Designing a minibinder for an OmpR/PhoB-type domain

How can a small protein grip a surface where greasy and charged side chains sit side by side? This site on an OmpR/PhoB-type domain-containing protein from Nesterenkonia is mostly helical, with methionine and tryptophan among arginines, serines, histidines and a glutamate. Covering nonpolar atoms is generally favorable, but stripping water from their polar neighbors has a cost. All structures and outcomes described here come from computation, and none has been measured in an experiment.

The target sequence is: MTETAPEVADDDYSLSMRTRSGELEIVGNEVRLPEPHQEPIRLAPGPLALMRVLVKAQGAVLSRNHLLTVLPHCGSEHALEMWVSRLRRSLPDPEMVKTVVKRGYRLAV

The starting binder sequence is: QEIVDEEEFDKAFERFFEKYPKYFKEFLKIYLKSAKSEEIGLKGAEKYNKYFKEDGYELRFIDNDFVIIRLN

Backbone model:
Amino acid sequence: MTETAPEVADDDYSLSMRTRSGELEIVGNEVRLPEPHQEPIRLAPGPLALMRVLVKAQGAVLSRNHLLTVLPHCGSEHALEMWVSRLRRSLPDPEMVKTVVKRGYRLAV
Amino acid sequence: QEIVDEEEFDKAFERFFEKYPKYFKEFLKIYLKSAKSEEIGLKGAEKYNKYFKEDGYELRFIDNDFVIIRLN
Repeated sequence: MTETAPEVADDDYSLSMRTRSGELEIVGNEVRLPEPHQEPIRLAPGPLALMRVLVKAQGAVLSRNHLLTVLPHCGSEHALEMWVSRLRRSLPDPEMVKTVVKRGYRLAV
Repeated sequence: QEIVDEEEFDKAFERFFEKYPKYFKEFLKIYLKSAKSEEIGLKGAEKYNKYFKEDGYELRFIDNDFVIIRLN
């Protein structure tokens, strides 16, 4: 089995997404919202991991099963619901994280 | 008595929801609403604390968030 870690071809440290209000960016553990003069938001590891995955999806809906597979230490749907709630509480606008009934979660664009 | 870390917090809640799945939706509603109401958070902690005590924990609302405290 030959394995070389894939090169960092995309911005795993720095991620961005276009929103209606402008460009949202994650750098390290900080979320930088497009609103002018908005202070960056520092996220704890769990909410950060979830936010990164949602930003990588660029507003697409991610299924619960997909999220459970990719999020570290998130072992059940109940845990996922709590992670989503924690992320919502960390954001100035909890509506940025959308529940898509029977499909999963996405970021508002 | 010590406030538990994030991983133990998640495990304590997982046990609560597995033992009492009928409280899951109600608690999440309280959890989200408590971001803007200390009263809702304090009453929510008081209402559900007994279920966490079954596992050796205490559920409390401190500094505008729920925390789990390990008993003994």

The binder has 72 residues, so any higher residue number belongs to the target. Its first helix lays Phe9 and Phe13 against target Met82, and pairs Glu6 and Asp10 with Arg86. Its second helix runs along the target from His78 to Arg89, and binder Asn64 and Asp65 also reach Arg89. Each variant is compared with the incumbent, the best design so far.

The first variant changes leucine 32 to glutamate, and predicted binding is essentially unchanged. In the second helix, Leu32 rests against target Ser85 and Arg88. Glutamate gives up Arg88 but adds a hydrogen bond to Ser85, perhaps an even trade. The starting design remains the incumbent.

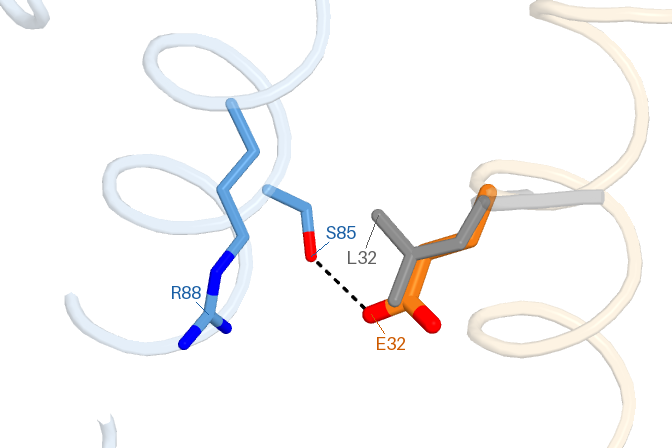
Binder leucine 32 to glutamate beside target Ser85 and Arg88, with the old side chain in gray, the new one in orange and target residues in blue. Each close-up shows one of several predicted models, with close polar atoms joined by dashes; some don't hold up in repeat predictions, and the text doesn't count them.

Next, aspartate 10 to leucine is paired with phenylalanine 17 to tyrosine. Computed binding goes up. In the first helix, position 10 exchanges a hydrogen bond to target Trp83 and a salt bridge with Arg86 for nonpolar contact with Met82 and Trp83. Tyr17 stays against His78 and adds a hydrogen bond to it, while the backbone of binder Ser34 gains one to Arg89. Either substitution could be responsible, and both are carried forward.

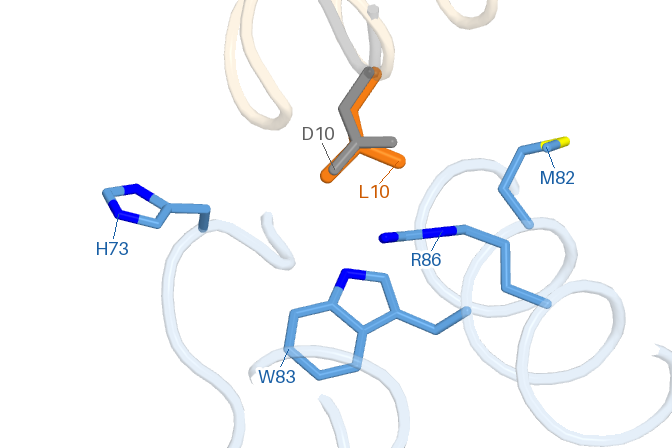
Binder aspartate 10 to leucine, with target His73, Met82, Trp83 and Arg86.

A variant combining phenylalanine 13 to glycine with tyrosine 31 to phenylalanine is predicted to bind worse. In the incumbent, Phe13 covers target Met82, and Tyr31 in the second helix lies across Ser85, Arg86 and Arg89. The variant cannot be placed reliably on the target, so its contacts are unknown. Neither substitution is kept.

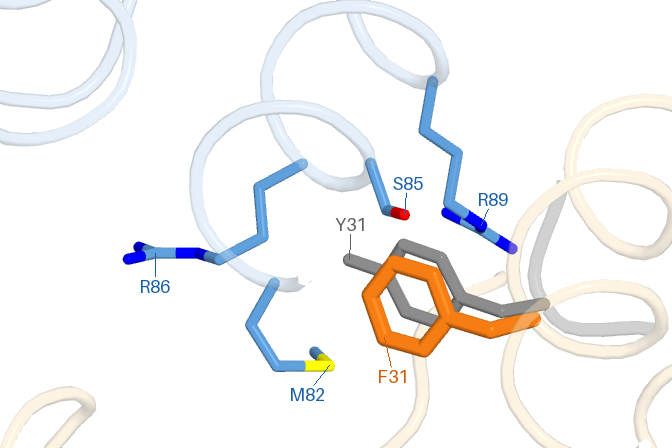
Binder tyrosine 31 to phenylalanine, overlaid on the earlier design's pose, with target Met82, Ser85, Arg86 and Arg89.

Changing leucine 32 to glutamine weakens the modelled interaction. Leucine in this incumbent touches target Arg88 and Pro94, whereas glutamine reaches only Arg88, and binder Glu14 loses its hydrogen bond to Ser76. Unlike glutamate earlier, glutamine gains no bond to Ser85, which may leave its loss uncompensated. Leucine stays.

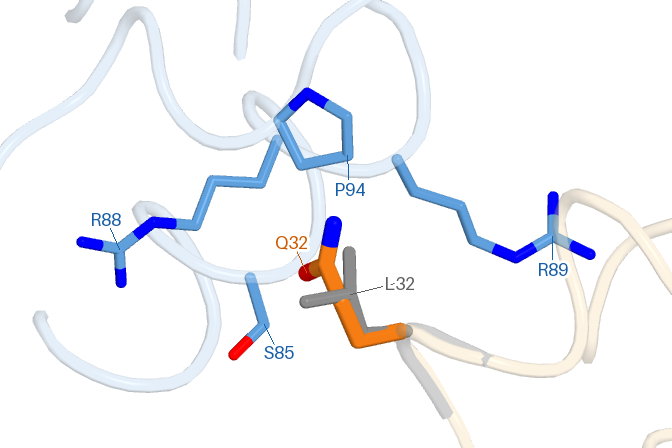
Binder leucine 32 to glutamine, with target Ser85, Arg88, Arg89 and Pro94.

On reverting leucine 10 to aspartate, predicted affinity decreases. The hydrogen bond to target Trp83 and the salt bridge with Arg86 return, replacing leucine's contact with Met82 and Trp83. In this background, nonpolar coverage seems worth more than those polar bonds, perhaps because a carboxylate is costly to pull out of water. The incumbent keeps Leu10.

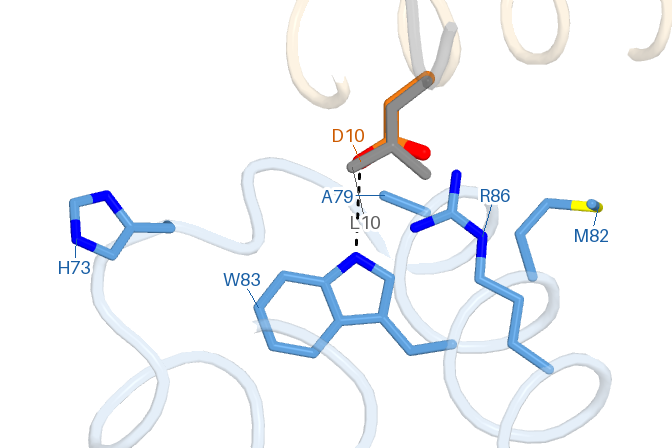
Binder leucine 10 to aspartate, with target His73, Ala79, Met82, Trp83 and Arg86.

Another variant brings together tyrosine 31 to aspartate, leucine 32 to tyrosine and aspartate 65 to glutamate. Predicted binding is reduced. Asp31 forms a hydrogen bond to target Ser85 and a salt bridge with Arg89, but the ring's broad contact is gone. Tyr32 meets Arg88 without Pro94, and position 65, on a strand, shifts its salt bridge from Arg89 to Arg86. Losing the ring at 31 may matter, though the effects cannot be separated. All three are dropped.

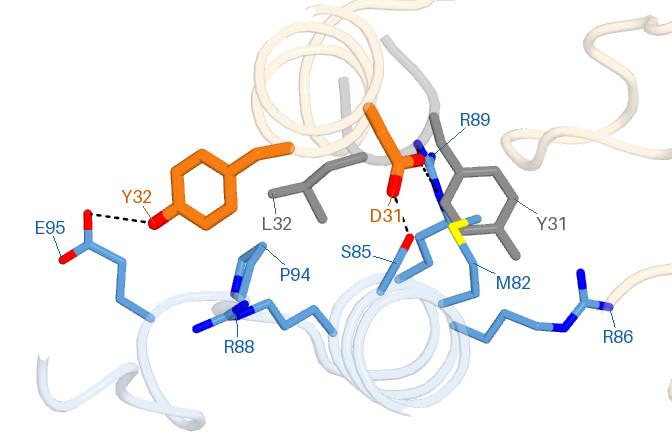
Binder tyrosine 31 to aspartate and leucine 32 to tyrosine, with target residues including Ser85, Arg86, Arg88, Arg89 and Pro94.

With phenylalanine 13 to glycine alone, computed binding goes down sharply. The ring that covers target Met82 is removed, and no dependable binding arrangement emerges. Glycine also tends to destabilize helices, so the damage may involve both the interface and the fold. Phe13 is retained.

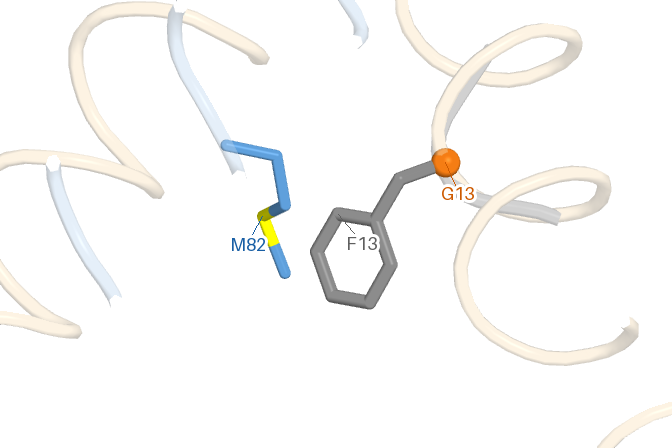
Binder phenylalanine 13 to glycine, with target Met82.

Changing glutamate 6 to serine lowers predicted affinity. Early in the first helix, Glu6 lies along target Arg86 and forms a salt bridge with it. Serine manages a hydrogen bond, and binder Phe9 now touches that arginine, but these apparently cannot replace glutamate's length and charge. The incumbent stands.

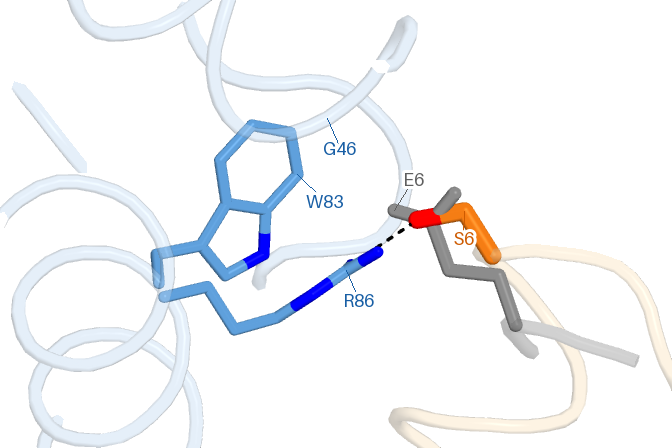
Binder glutamate 6 to serine, with target Gly46, Trp83 and Arg86.

Glutamate 6 to aspartate, phenylalanine 13 to aspartate and tyrosine 17 to phenylalanine come together, and the modelled interaction gets much weaker. The original residues engage target Arg86, Met82 and His78 respectively, but the variant's placement is too uncertain to assign new contacts. A charge in place of Phe13 is a plausible culprit, given the glycine result, although it is not isolated here. The variant is discarded.

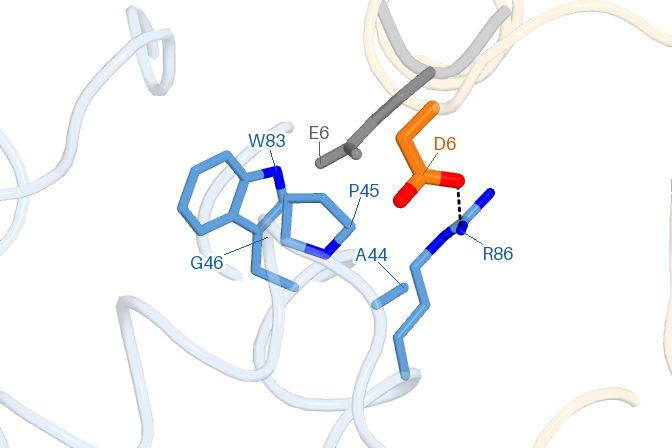
Binder glutamate 6 to aspartate, with target Ala44, Pro45, Gly46, Trp83 and Arg86.

After phenylalanine 24 to serine, the design is predicted to bind worse. From the second helix, Phe24 spans target His78, Glu81 and Met82, while the small serine makes no lasting contact. Binder Leu28 picks up Met82 and Leu32 picks up Arg89, seemingly too little to make up for the ring. Phe24 stays.

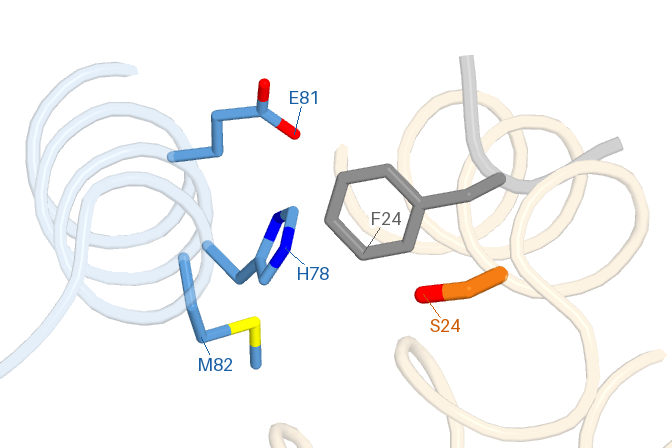
Binder phenylalanine 24 to serine, with target His78, Glu81 and Met82.

The substitution of glutamate 7 to lysine increases predicted affinity. Both side chains reach from the first helix to target His73, so the contacts do not explain the gain. One possibility is that lysine eases repulsion within a very acidic stretch of the binder. Lys7 joins the incumbent.

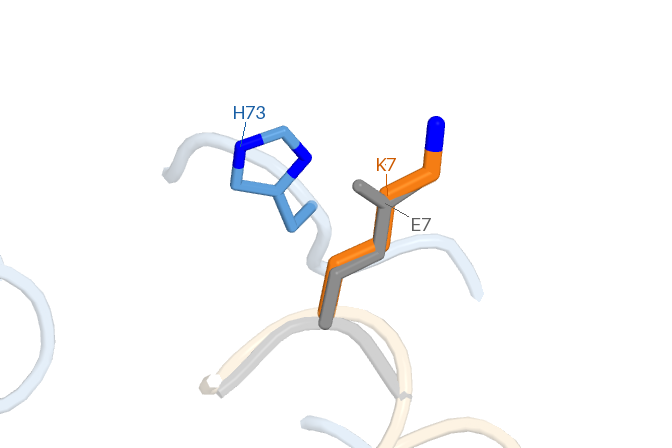
Binder glutamate 7 to lysine, with target His73.

When tyrosine 31 to phenylalanine is made by itself, predicted binding is greatly reduced. The ring still lies over target Ser85, Arg86 and Arg89, and the backbone hydrogen bond to Arg89 persists. Phe31 also reaches Met82, while binder Leu10 loses touch with it. So small a rearrangement does not readily account for so large a drop. Tyr31 remains in the incumbent.

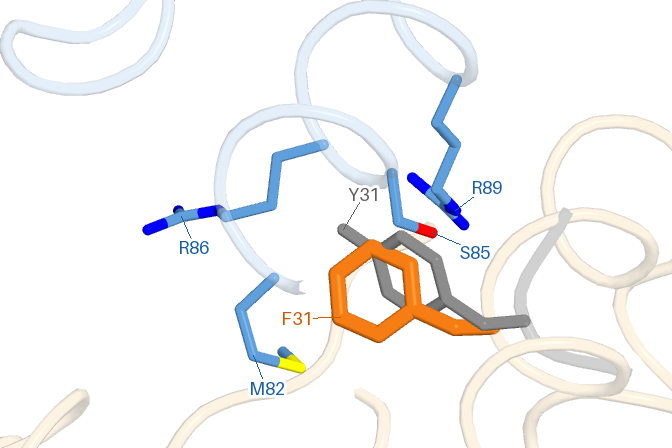
Binder tyrosine 31 to phenylalanine, with target Met82, Ser85, Arg86 and Arg89.

Pairing tyrosine 31 to phenylalanine with leucine 32 to glutamate sends computed binding far down. Phe31 again adds target Met82 to its contacts. Glu32 bonds to Ser85 but abandons Arg88, Arg89 and Pro94, and the backbone of binder Ser34 loses its hydrogen bond to Arg89. The preceding variant suggests that Phe31 could suffice for this decline. Neither is adopted.

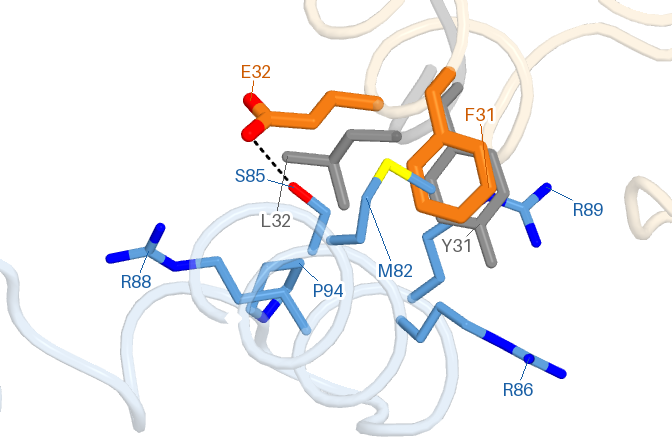
Binder tyrosine 31 to phenylalanine and leucine 32 to glutamate, with target Met82, Ser85, Arg86, Arg88, Arg89 and Pro94.

The next variant combines leucine 10 to aspartate, phenylalanine 16 to leucine and tyrosine 31 to phenylalanine. The modelled interaction gets stronger. Position 10 trades target Met82 and Trp83 for a salt bridge with Arg86, and Phe31 reaches Met82. Position 16, in the first helix, has no persistent target contact before or after. Nearby, binder Phe13 gains His78, Glu14 gains Ala79 and Tyr17 bonds to Glu81, while Arg89 loses its salt bridge with binder Asp65 and its bond to the Ser34 backbone.

Two of these substitutions reduce predicted binding when made singly, so effects here do not simply add. Leu16 might let the helices settle differently, or Asp10 might leave room for Phe31 at Met82, but no variant distinguishes these ideas. All three are carried forward.

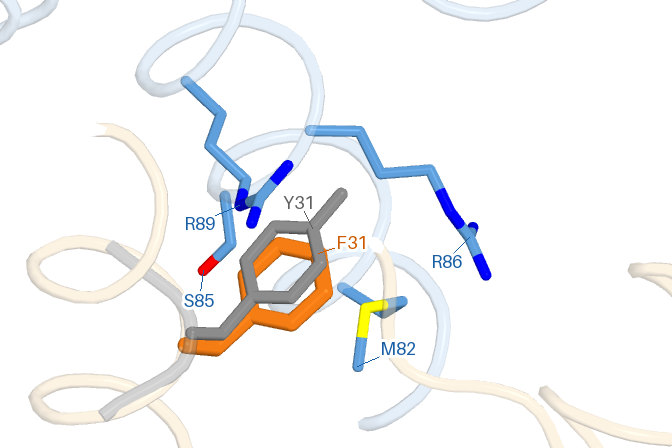
Binder tyrosine 31 to phenylalanine in the combined variant, with target Met82, Ser85, Arg86 and Arg89.

Shortening glutamate 14 to aspartate improves predicted binding. This first-helix position keeps its hydrogen bond to target Ser76, but now leans on His78 instead of Ser76 and Ala79, and forms a hydrogen bond to the histidine too. The shorter side chain probably positions its carboxylate better between these partners. Although binder Leu28 loses contact with Met82, this becomes the incumbent.

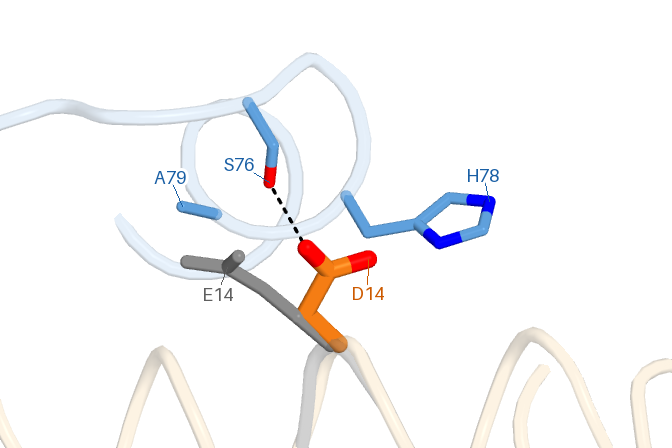
Binder glutamate 14 to aspartate, with target Ser76, His78 and Ala79.

With tyrosine 17 to serine, predicted affinity holds about level. Serine still touches target His78 but loses tyrosine's contact and hydrogen bond with Glu81. That bond may contribute little overall, as often happens when water can serve instead. Tyr17 is kept.

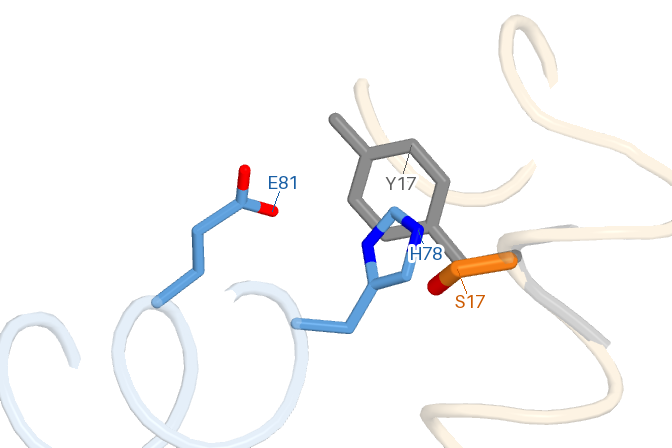
Binder tyrosine 17 to serine, with target His78 and Glu81.

On changing leucine 32 to isoleucine, computed binding goes up. Isoleucine preserves contact with target Arg88 and Pro94 and exchanges Arg89 for Ser85. Binder Lys36 gains a hydrogen bond to the backbone of Pro92, and Asp10 now touches Met82. Since the two side chains are isomers, the gain probably reflects shape, with isoleucine branching nearer the backbone. Ile32 is adopted.

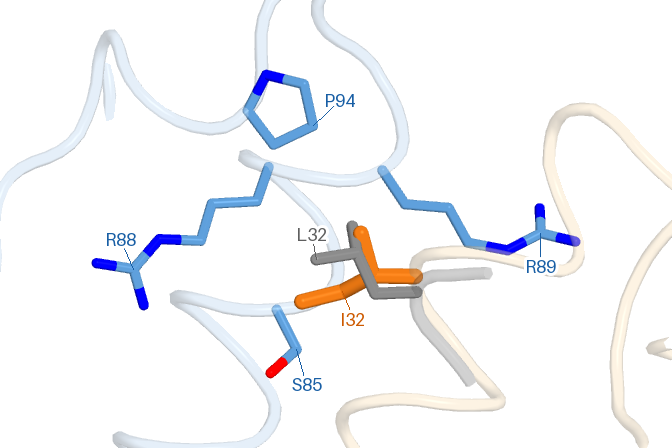
Binder leucine 32 to isoleucine, with target Ser85, Arg88, Arg89 and Pro94.

A variant with leucine 28 to phenylalanine is predicted to bind far worse. Either residue at this second-helix position touches target Glu81 and Met82. The losses appear elsewhere, as binder Asp10 leaves Met82, Phe13 leaves His78 and Ile32 leaves Ser85. The larger ring may prop the surfaces apart. Leu28 stays.

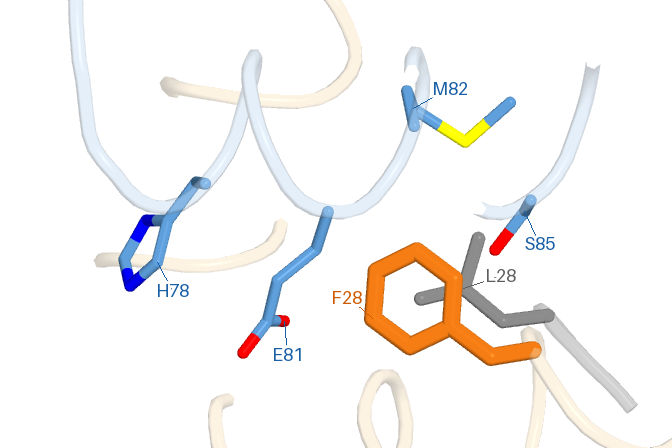
Binder leucine 28 to phenylalanine, with target His78, Glu81, Met82 and Ser85.

The best design overall is the variant that introduces Ile32. It differs from the start by Lys7, Asp14, Leu16, Tyr17, Phe31 and Ile32, and is predicted to bind far better, with a confidently modelled interface.

Its sequence is: QEIVDEKEFDKAFDRLYEKYPKYFKEFLKIFIKSAKSEEIGLKGAEKYNKYFKEDGYELRFIDNDFVIIRLN

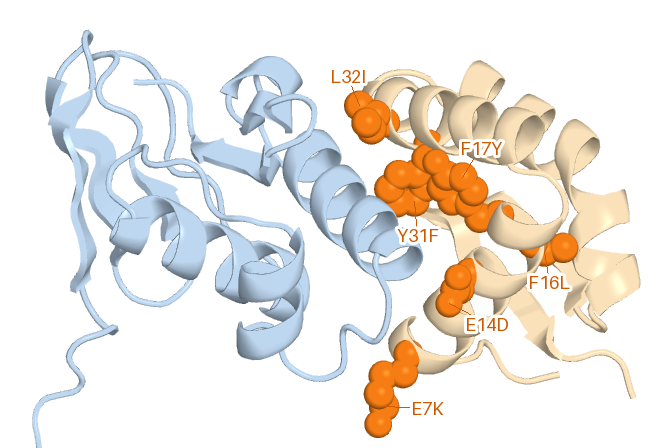
The final complex, with the target in pale blue, the binder in pale orange and side chains that differ from the start as orange spheres.

The predictions favor a binder that surrounds target Met82 with nonpolar side chains: phenylalanines at 9 and 13, leucine at 28 and an aromatic ring at 31 that also covers Ser85, Arg86 and Arg89. Isoleucine is the preferred residue tried at 32, beside Arg88 and Pro94. Phenylalanine is favored over serine at 24, although it is not among the final design's steady contacts. Around this center, the predictions favor glutamate at 6 for Arg86, lysine at 7 near His73 and aspartate at 14 for Ser76 and His78, while position 17 tolerates a smaller side chain.

They disfavor removing the ring at 13, enlarging 28 to phenylalanine, shortening 6 to serine and placing glutamine at 32. Positions 10 and 31 need to be judged in context, since predicted binding favors Leu10 and Tyr31 over single replacements, yet improves when Asp10 and Phe31 arrive together with Leu16.